Scientist: The target is a rhamnose mutarotase from Pleosporales, possibly a single domain of it: MSSKGLWQPKQPDSASMNKTNQGPRRIGQWLYLRPEKIEEYKKCHAAVWPEVLAQIADSNVKDYSIFLSMHPRPTLFASFKYVGHKFDEDMARMAANPKVQEWWRMTDGMQESPVDGAVGSASGPGWWGQTEEVFYVE

The starting design is a 63-residue minibinder: SEKELQRIIDAGVKLAKQQGLTDDQIEFLVKLLRELAPDNPPEQLRKDAVAIVYAMAGNYKIQ

Here is the predicted structure of the unmutated complex.
């Protein structure tokens, strides 16, 4: 009978994740997708505006993915790797881009936030639900 | 104008303090607003100030 398991992954420190500006950081986020907006959401993400893609590229964001789960209700899961040195500054520059603001107004209307008091992506206490990384391997 | 820009900055700083931003984050807010001012009308700069503050307070990007 084996007495030892395999290597255990490092558990993330939630407070460290929220305060660290230096990459690499891996971020996972979630929220609901309104059921009547599923087709529209997929369509706009098949052809994301070039200005939005350029801003993502200029923000030290890599491997950006959004996944849709249908059951028990339509839910979006997003992840990305931040590889820069000043995370809050990079996010602030993205948030100040008028094309990104326009994009967010559109996608906010398709989504329902799990964040108490949420009003949108560009203001208020938050929009996407935050997560804790419980496992990672390169 | 400079006077209007300063009023926008002052309002942004007030919001930043309310949201618990650090002095370094507030300094960056002011720097970025001044960087944006030549190319943006005052109404857009007011929206920018709000967006910048909440982004730095922990609102991560979304598509």
């Amino acid at each position: 009978m084996s007495s030892k398991g395999l290597w255990q992954p490092k558990q993330p420190d939630s407070a460290s994740m929220n305060k660290t500006n230096q990459g690499p950081r891996r971020i996972g986020q979630w929220l609901y997708l309104r059921p009547e907006k599923i087709e529209e959401y997929k369509k706009c993400h098949a052809a994301v505006w070039p200005e939005v893609l350029a801003q993502i590229a200029d923000s030290n964001v890599k491997d950006y993915s959004i996944f849709l789960s249908m059951h028990p209700r339509p839910t979006l899961f997003a992840s990305f790797k931040y590889v820069g040195h000043k995370f809050d500054e990079d996010m602030a520059r993205m948030a100040a881009n008028p094309k990104v603001q326009e994009w967010w107004r559109m996608t906010d209307g398709m989504q329902e936030s799990p964040v108490d008091g949420a009003v949108g992506s560009a203001s208020g206490p938050g929009w996407w639900g935050q997560t804790e990384e419980v496992f990672y391997v390169e | 104008s400079e006077k209007e820009l300063q009023r926008i900055i002052d309002a942004g700083v007030k919001l930043a303090k309310q949201q618990g931003l650090t002095d370094d984050q507030i300094e960056f807010l002011v720097k970025l607003l001044r960087e944006l001012a030549p190319d943006n009308p005052p109404e857009q700069l007011r929206k920018d100030a709000v967006a910048i503050v909440y982004a730095m307070a922990g609102n991560y990007k979304i598509q």

How does it sit?

Colleague: Every structure and outcome here is computed, with nothing measured. The binder's second and third helices lie against the target helix spanning Phe87 to Ala96. The third also touches the target's Ser123 loop, and the binder's tail reaches toward the target's Trp103 and Trp104.

Scientist: Do Q44N and I52R, in the third helix, leave affinity intact?

Colleague: No, predicted affinity drops sharply. Gln44 hydrogen-bonds to the target's Gln101 and Ile52 rests on its Ala96, but the mutant has no reliable pose. A long, charged arginine may suit that nonpolar spot badly, though either change could be responsible.

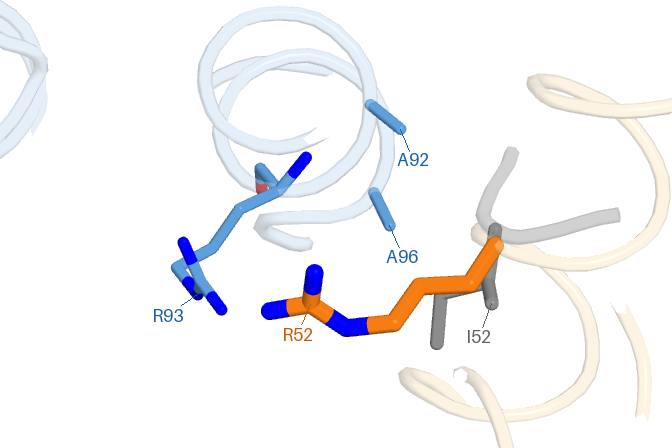
I52R near the target's Ala92, Arg93 and Ala96, with the old side chain gray, the new one orange and target residues blue. Only one of the repeated predictions is pictured each time, with dashes for its possible hydrogen bonds; the discussion ignores those that don't recur across predictions.

Scientist: What do Y54H and Y60H do to the strength of the complex?

Colleague: They weaken it greatly in the prediction. His54 keeps tyrosine's contacts with the target's Ser123 and Gly124, adding a backbone hydrogen bond. In the tail, Tyr60 bonds to the target's Arg25 and lies against Phe87 and Gln130, whereas His60 holds nothing consistently. The binder moves, and its Gln63 leaves the target's Trp103. Losing Tyr60 seems the likelier cause.

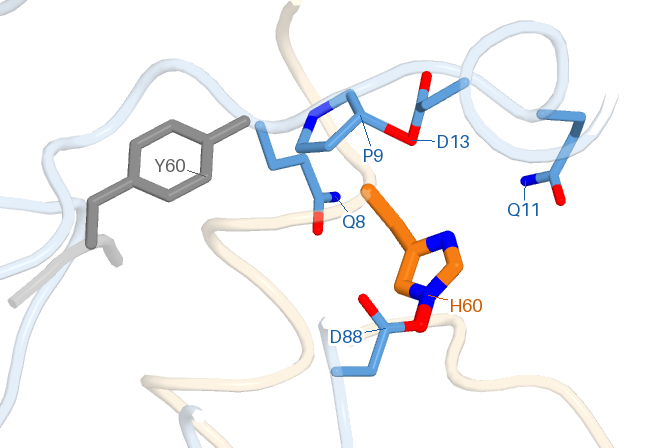
Y60H, with the old binder laid onto the new pose, and the target's Gln8, Pro9, Gln11, Asp13 and Asp88.

Scientist: Is the L32Y mutant a better binder than the best design so far?

Colleague: No, it's predicted to be far poorer. Leu32, in the second helix, touches the target's Ala92 and Arg93, while tyrosine keeps only Arg93. The binder repositions, breaking Glu35's salt bridge to that arginine and Gln63's contact with the target's Trp103. The larger ring apparently fits poorly in this setting.

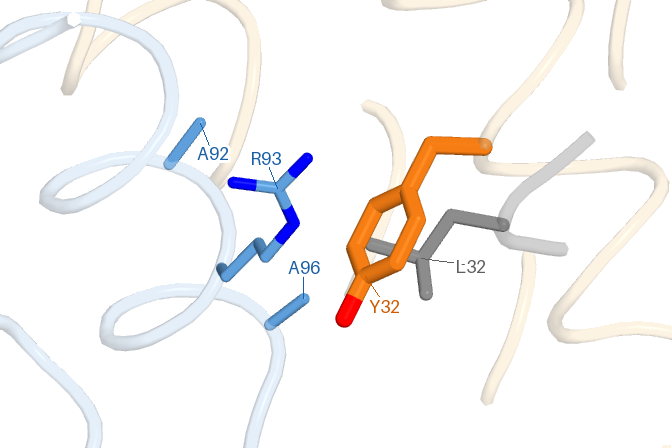
L32Y beside the target's Ala92, Arg93 and Ala96.

Scientist: Would F28M count as an affinity-maturing change?

Colleague: No, it badly erodes predicted affinity. Phe28, also in the second helix, spans the target's Glu89 and Arg93, but methionine reaches only Glu89. The binder's Lys31 gains a salt bridge there, while its Met56 loses the target's Ala92. A flat ring probably covers those long side chains better than a flexible chain can.

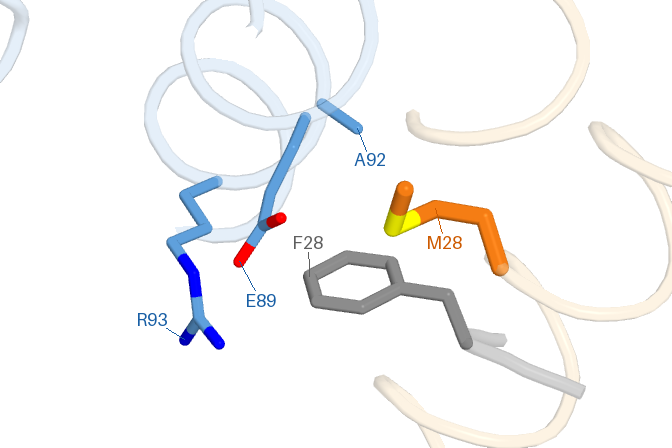
F28M beside the target's Glu89, Ala92 and Arg93.

Scientist: Does affinity survive F28T with M56L?

Colleague: No, it's predicted to drop. Leu56, in the third helix, keeps methionine's contacts with the target's Asp88 and Ala92, but Thr28 misses Arg93, again suggesting the ring matters. The binder's Lys31 pairs with the target's Glu89 yet approaches the like-charged Lys86. The binder's Ala55 and Tyr60 also lose the target's Met91 and Gln130, respectively.

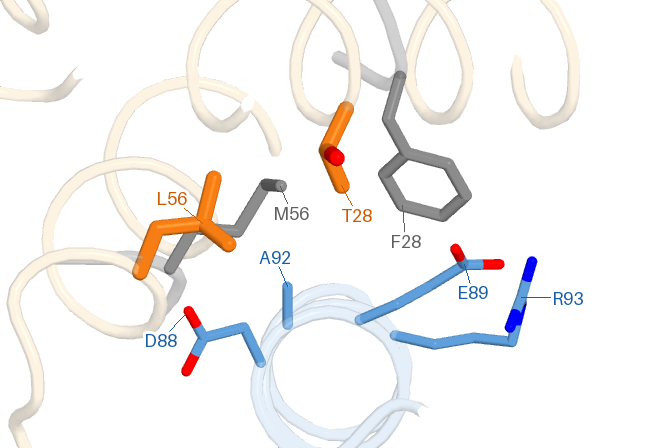
M56L and F28T with the target's Asp88, Glu89, Ala92 and Arg93.

Scientist: What does E35L do to the complex?

Colleague: It weakens the modelled binding. Glu35, in the second helix, forms a salt bridge with the target's Arg93, and leucine finds no lasting partner. The binder's Tyr60 picks up the target's Met91, but that seemingly doesn't repay the lost charge pairing.

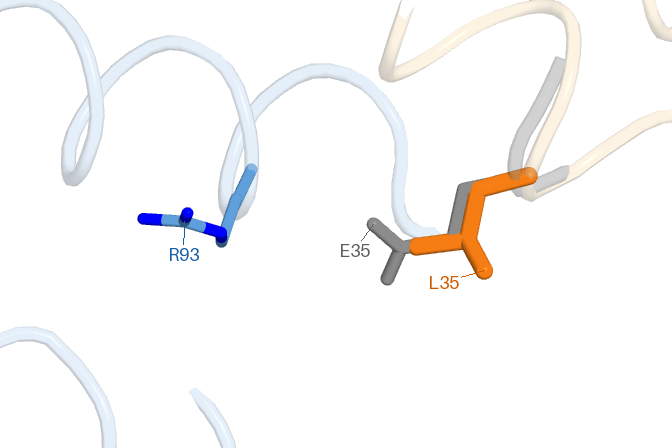
E35L near the target's Arg93.

Scientist: Does D48Q make a better binder than the best design so far?

Colleague: Yes, it's the better binder by prediction, and it carries forward. Asp48, in the third helix, touches the target's Ala96 and hydrogen-bonds to Gln101. Glutamine still touches Ala96 but bonds to its backbone instead. A neutral amide may suit this helix end, where exposed carbonyls disfavor negative charge. The gain comes despite the binder's Gln63 losing the target's Trp103.

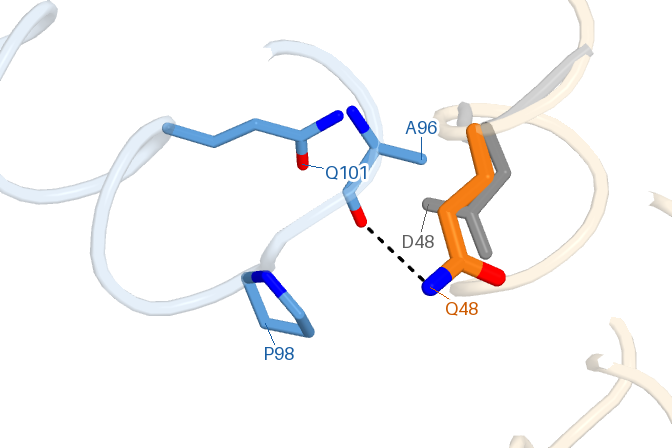
D48Q with the target's Ala96, Pro98 and Gln101.

Scientist: Would F28L with E35K mature affinity?

Colleague: No, computed affinity erodes severely. Leu28 touches the target's Asp88 and Glu89 but gives up Arg93, and Lys35 replaces the salt bridge with a positive charge beside that arginine. The binder shifts, pulling Ala55 and Met56 off the target's Ala92. Both changes plausibly hurt.

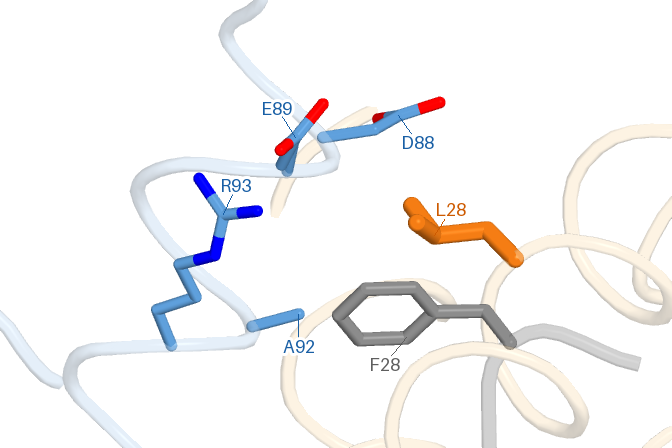
F28L with the target's Asp88, Glu89, Ala92 and Arg93.

Scientist: Do L36K and A55K leave affinity intact?

Colleague: No, it's expected to fall. Position 36 only grazes the target's Ala96, before and after. Ala55, in the third helix, sits against the target's Met91 and Ala92. Lysine leaves Ala92, reaches Ala95 and Trp104, and bonds to Ser121's backbone. The pose changes, so the extra length may come at the cost of a close fit.

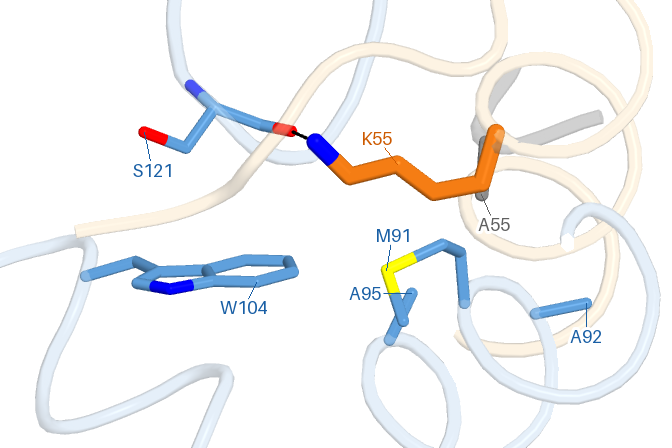
A55K among the target's Met91, Ala92, Ala95, Trp104 and Ser121.

Scientist: How do Q48I and A55M affect the strength of the complex?

Colleague: They're predicted to weaken it greatly. Ile48 touches the target's Ala96 but cannot make glutamine's hydrogen bond. Met55 adds the target's Ala95 and Trp104 to alanine's contacts, yet the binder moves and its Ile52 leaves the target's Ala92. The lost bond, the added bulk or both could explain it.

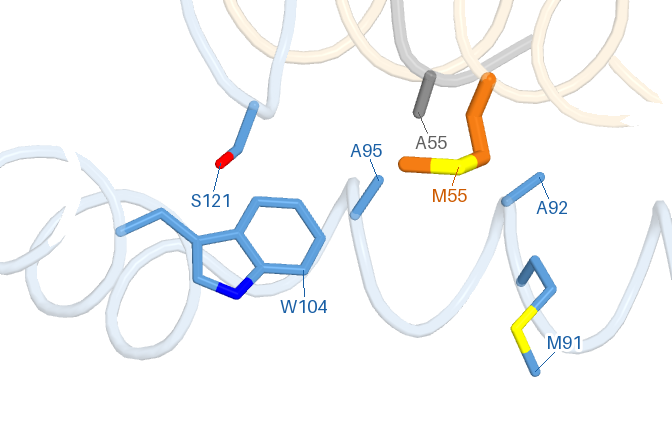
A55M among the target's Met91, Ala92, Ala95, Trp104 and Ser121.

Scientist: Is the mutant with E35W and Y54T better than the best design so far?

Colleague: No, it's a poorer binder in the model. Trp35 trades the salt bridge for the target's Lys4, Gly5 and Trp7. Thr54 keeps the target's Ser123 but exchanges Gly124 for Ala122, bonding to its backbone. The binder resettles, with Val50 also against that serine. These new contacts apparently don't replace the charge pair and the ring.

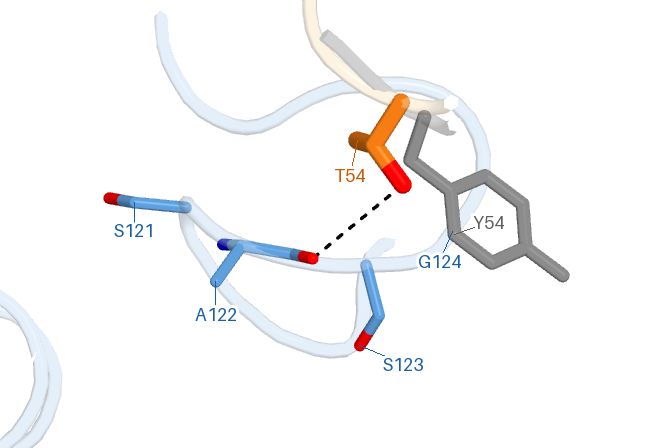
Y54T beside the target's loop from Ser121 to Gly124.

Scientist: Would Q18E with V50R be considered affinity-maturing?

Colleague: No, predicted affinity stays about flat, so neither is kept. Position 18, in the first helix, has no stable target contact either way. Val50, in the third, just brushes the target's Ala122 and Ser123, and arginine hydrogen-bonds to Ser123. A bond at the rim may gain little because water competes for it.

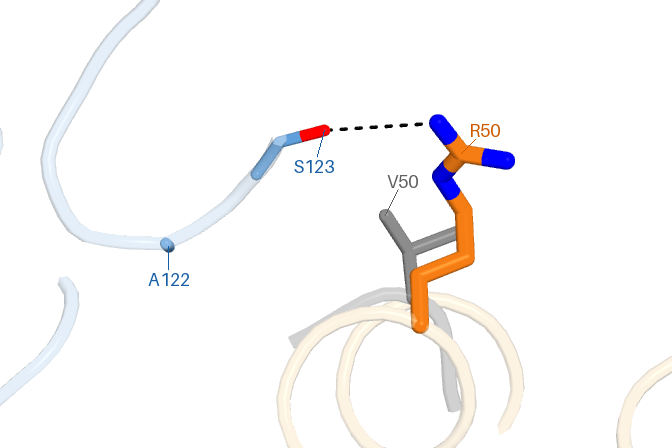
V50R near the target's Ala122 and Ser123.

Scientist: Does affinity hold with Y54S and A55L?

Colleague: No, the prediction has it dropping. Ser54 keeps the target's Ser123 and bonds to Gly124's backbone in place of tyrosine's packing. Leu55 keeps the target's Met91 but swaps Ala92 for Ala95. The binder's Val50 and Ala51 settle against the Ser123 loop as the pose changes. Enlarging Ala55 again accompanies a shift and a loss, though always with a second change.

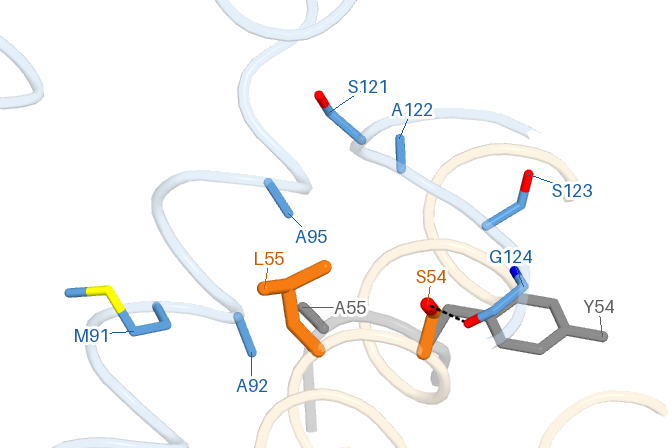
A55L and Y54S with the target's Met91, Ala92, Ala95 and Ser121 to Gly124.

Scientist: What do M56L and Q63L do to the complex?

Colleague: They strengthen it in the prediction, and both carry forward. Leu56 retains the target's Asp88 and Ala92. The terminal Gln63 has no firm contact by now, whereas leucine nestles among the target's Ile56, Tyr64, Ile66 and Trp103, with backbone hydrogen bonds to Tyr64 and Thr107.

The binder shifts, its Tyr60 gaining the target's Ile27, its Lys61 gaining Trp104 and Thr107, and its Ile52 losing Ala92. Filling that hydrophobic pocket is the likeliest benefit, although the changes come as a pair.

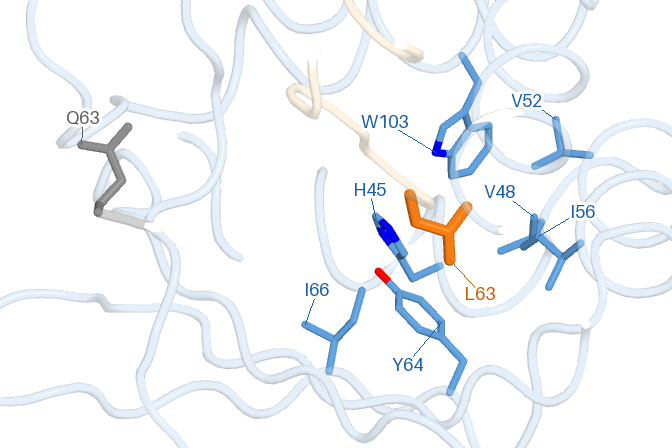
Q63L, with the old binder laid onto the new pose, among the target's His45, Ile56, Tyr64, Ile66 and Trp103.

Scientist: Does L63V bind better than the best design so far?

Colleague: No, it's predicted to bind far more poorly. Valine keeps the target's Ile56, Tyr64 and Trp103 and adds His45, but loses Ile66, and a backbone bond moves from Thr107 to Trp103. The pocket seems to need leucine's reach and shape as well as its hydrophobicity.

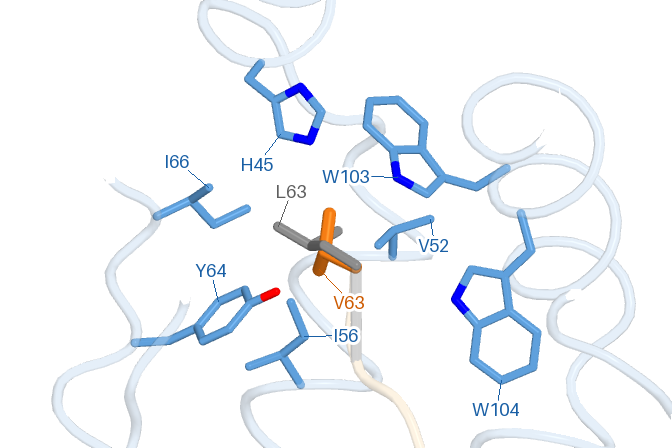
L63V among the target's His45, Ile56, Tyr64, Ile66 and Trp103.

Scientist: Would L32Y with K61T mature affinity?

Colleague: Yes, predicted affinity improves, and both are kept. Leu32 now touches only the target's Arg93, and tyrosine adds Ala96. In the tail, Thr61 keeps lysine's contacts with the target's Trp104, Ser121 and Trp128, but gives up Trp127, hydrogen bonds to Thr107 and Gln111, and a salt bridge to Asp108.

The binder's Phe28 gains the target's Ala92. Its Leu63 gains His45 but loses both backbone bonds, and Glu35's salt bridge disappears. The contacts don't readily explain the improvement. Since L32Y alone fares badly in the starting design, its effect may depend on the surroundings, or Thr61 may outweigh it.

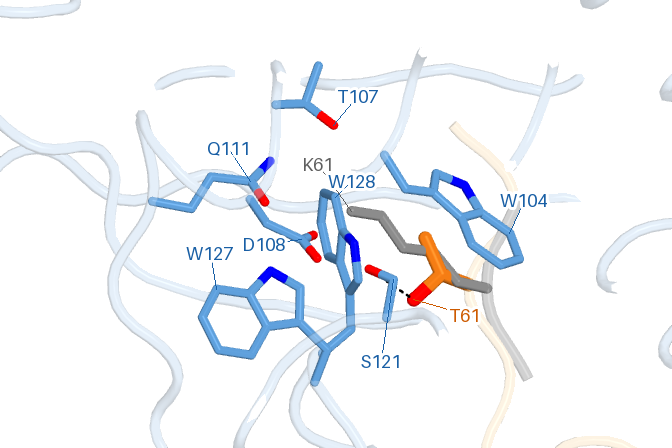
K61T with the target's Trp104, Thr107, Asp108, Gln111, Ser121, Trp127 and Trp128.

Scientist: Does Q48N leave affinity intact?

Colleague: Yes, modelled affinity is about the same, and Gln48 stays. Asparagine still touches the target's Ala96 but hydrogen-bonds to Gln101 instead of Ala96's backbone. Those are the original aspartate's contacts, suggesting that neutrality matters more than which bond forms.

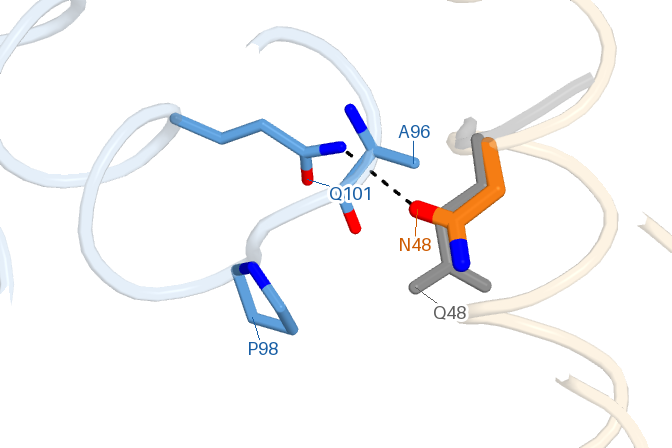
Q48N with the target's Ala96, Pro98 and Gln101.

Scientist: Which design is best overall?

Colleague: The one carrying L32Y, D48Q, M56L, K61T and Q63L. It's predicted to bind far better than the start, with a confidently modelled interface: SEKELQRIIDAGVKLAKQQGLTDDQIEFLVKYLRELAPDNPPEQLRKQAVAIVYALAGNYTIL

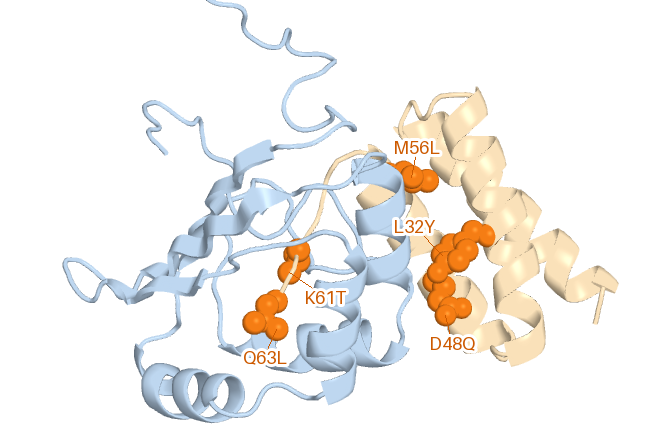
The whole final complex, with the target pale blue, the binder pale orange and side chains that differ from the start as orange spheres.

Scientist: So what does this target want from a binder?

Colleague: The predictions favor a hydrophobic tail, with Leu63 in the target's Ile56, Tyr64, Ile66 and Trp103 pocket. Beside it, the unchanged Ile62 meets the target's Phe80, Met91 and Met94, and Tyr60 lies against its Ile27 and Phe87.

Along the target's helix, they favor the binder's aromatic Phe28 over Glu89 and Arg93, a neutral amide at 48 near Ala96, and probably nonpolar Ile52 and small Ala55. Tyr54 against the target's Ser123 loop looks worth keeping. Tyr32, Leu56 and Thr61 belong to improved mutants, but their individual worth is unresolved.

They disfavor shortening Leu63 or removing Phe28's ring and, less certainly, enlarging Ala55 or putting positive charge beside the target's Arg93. Every replacement tried for Glu35 accompanies weaker predicted binding, although the final design does without its salt bridge.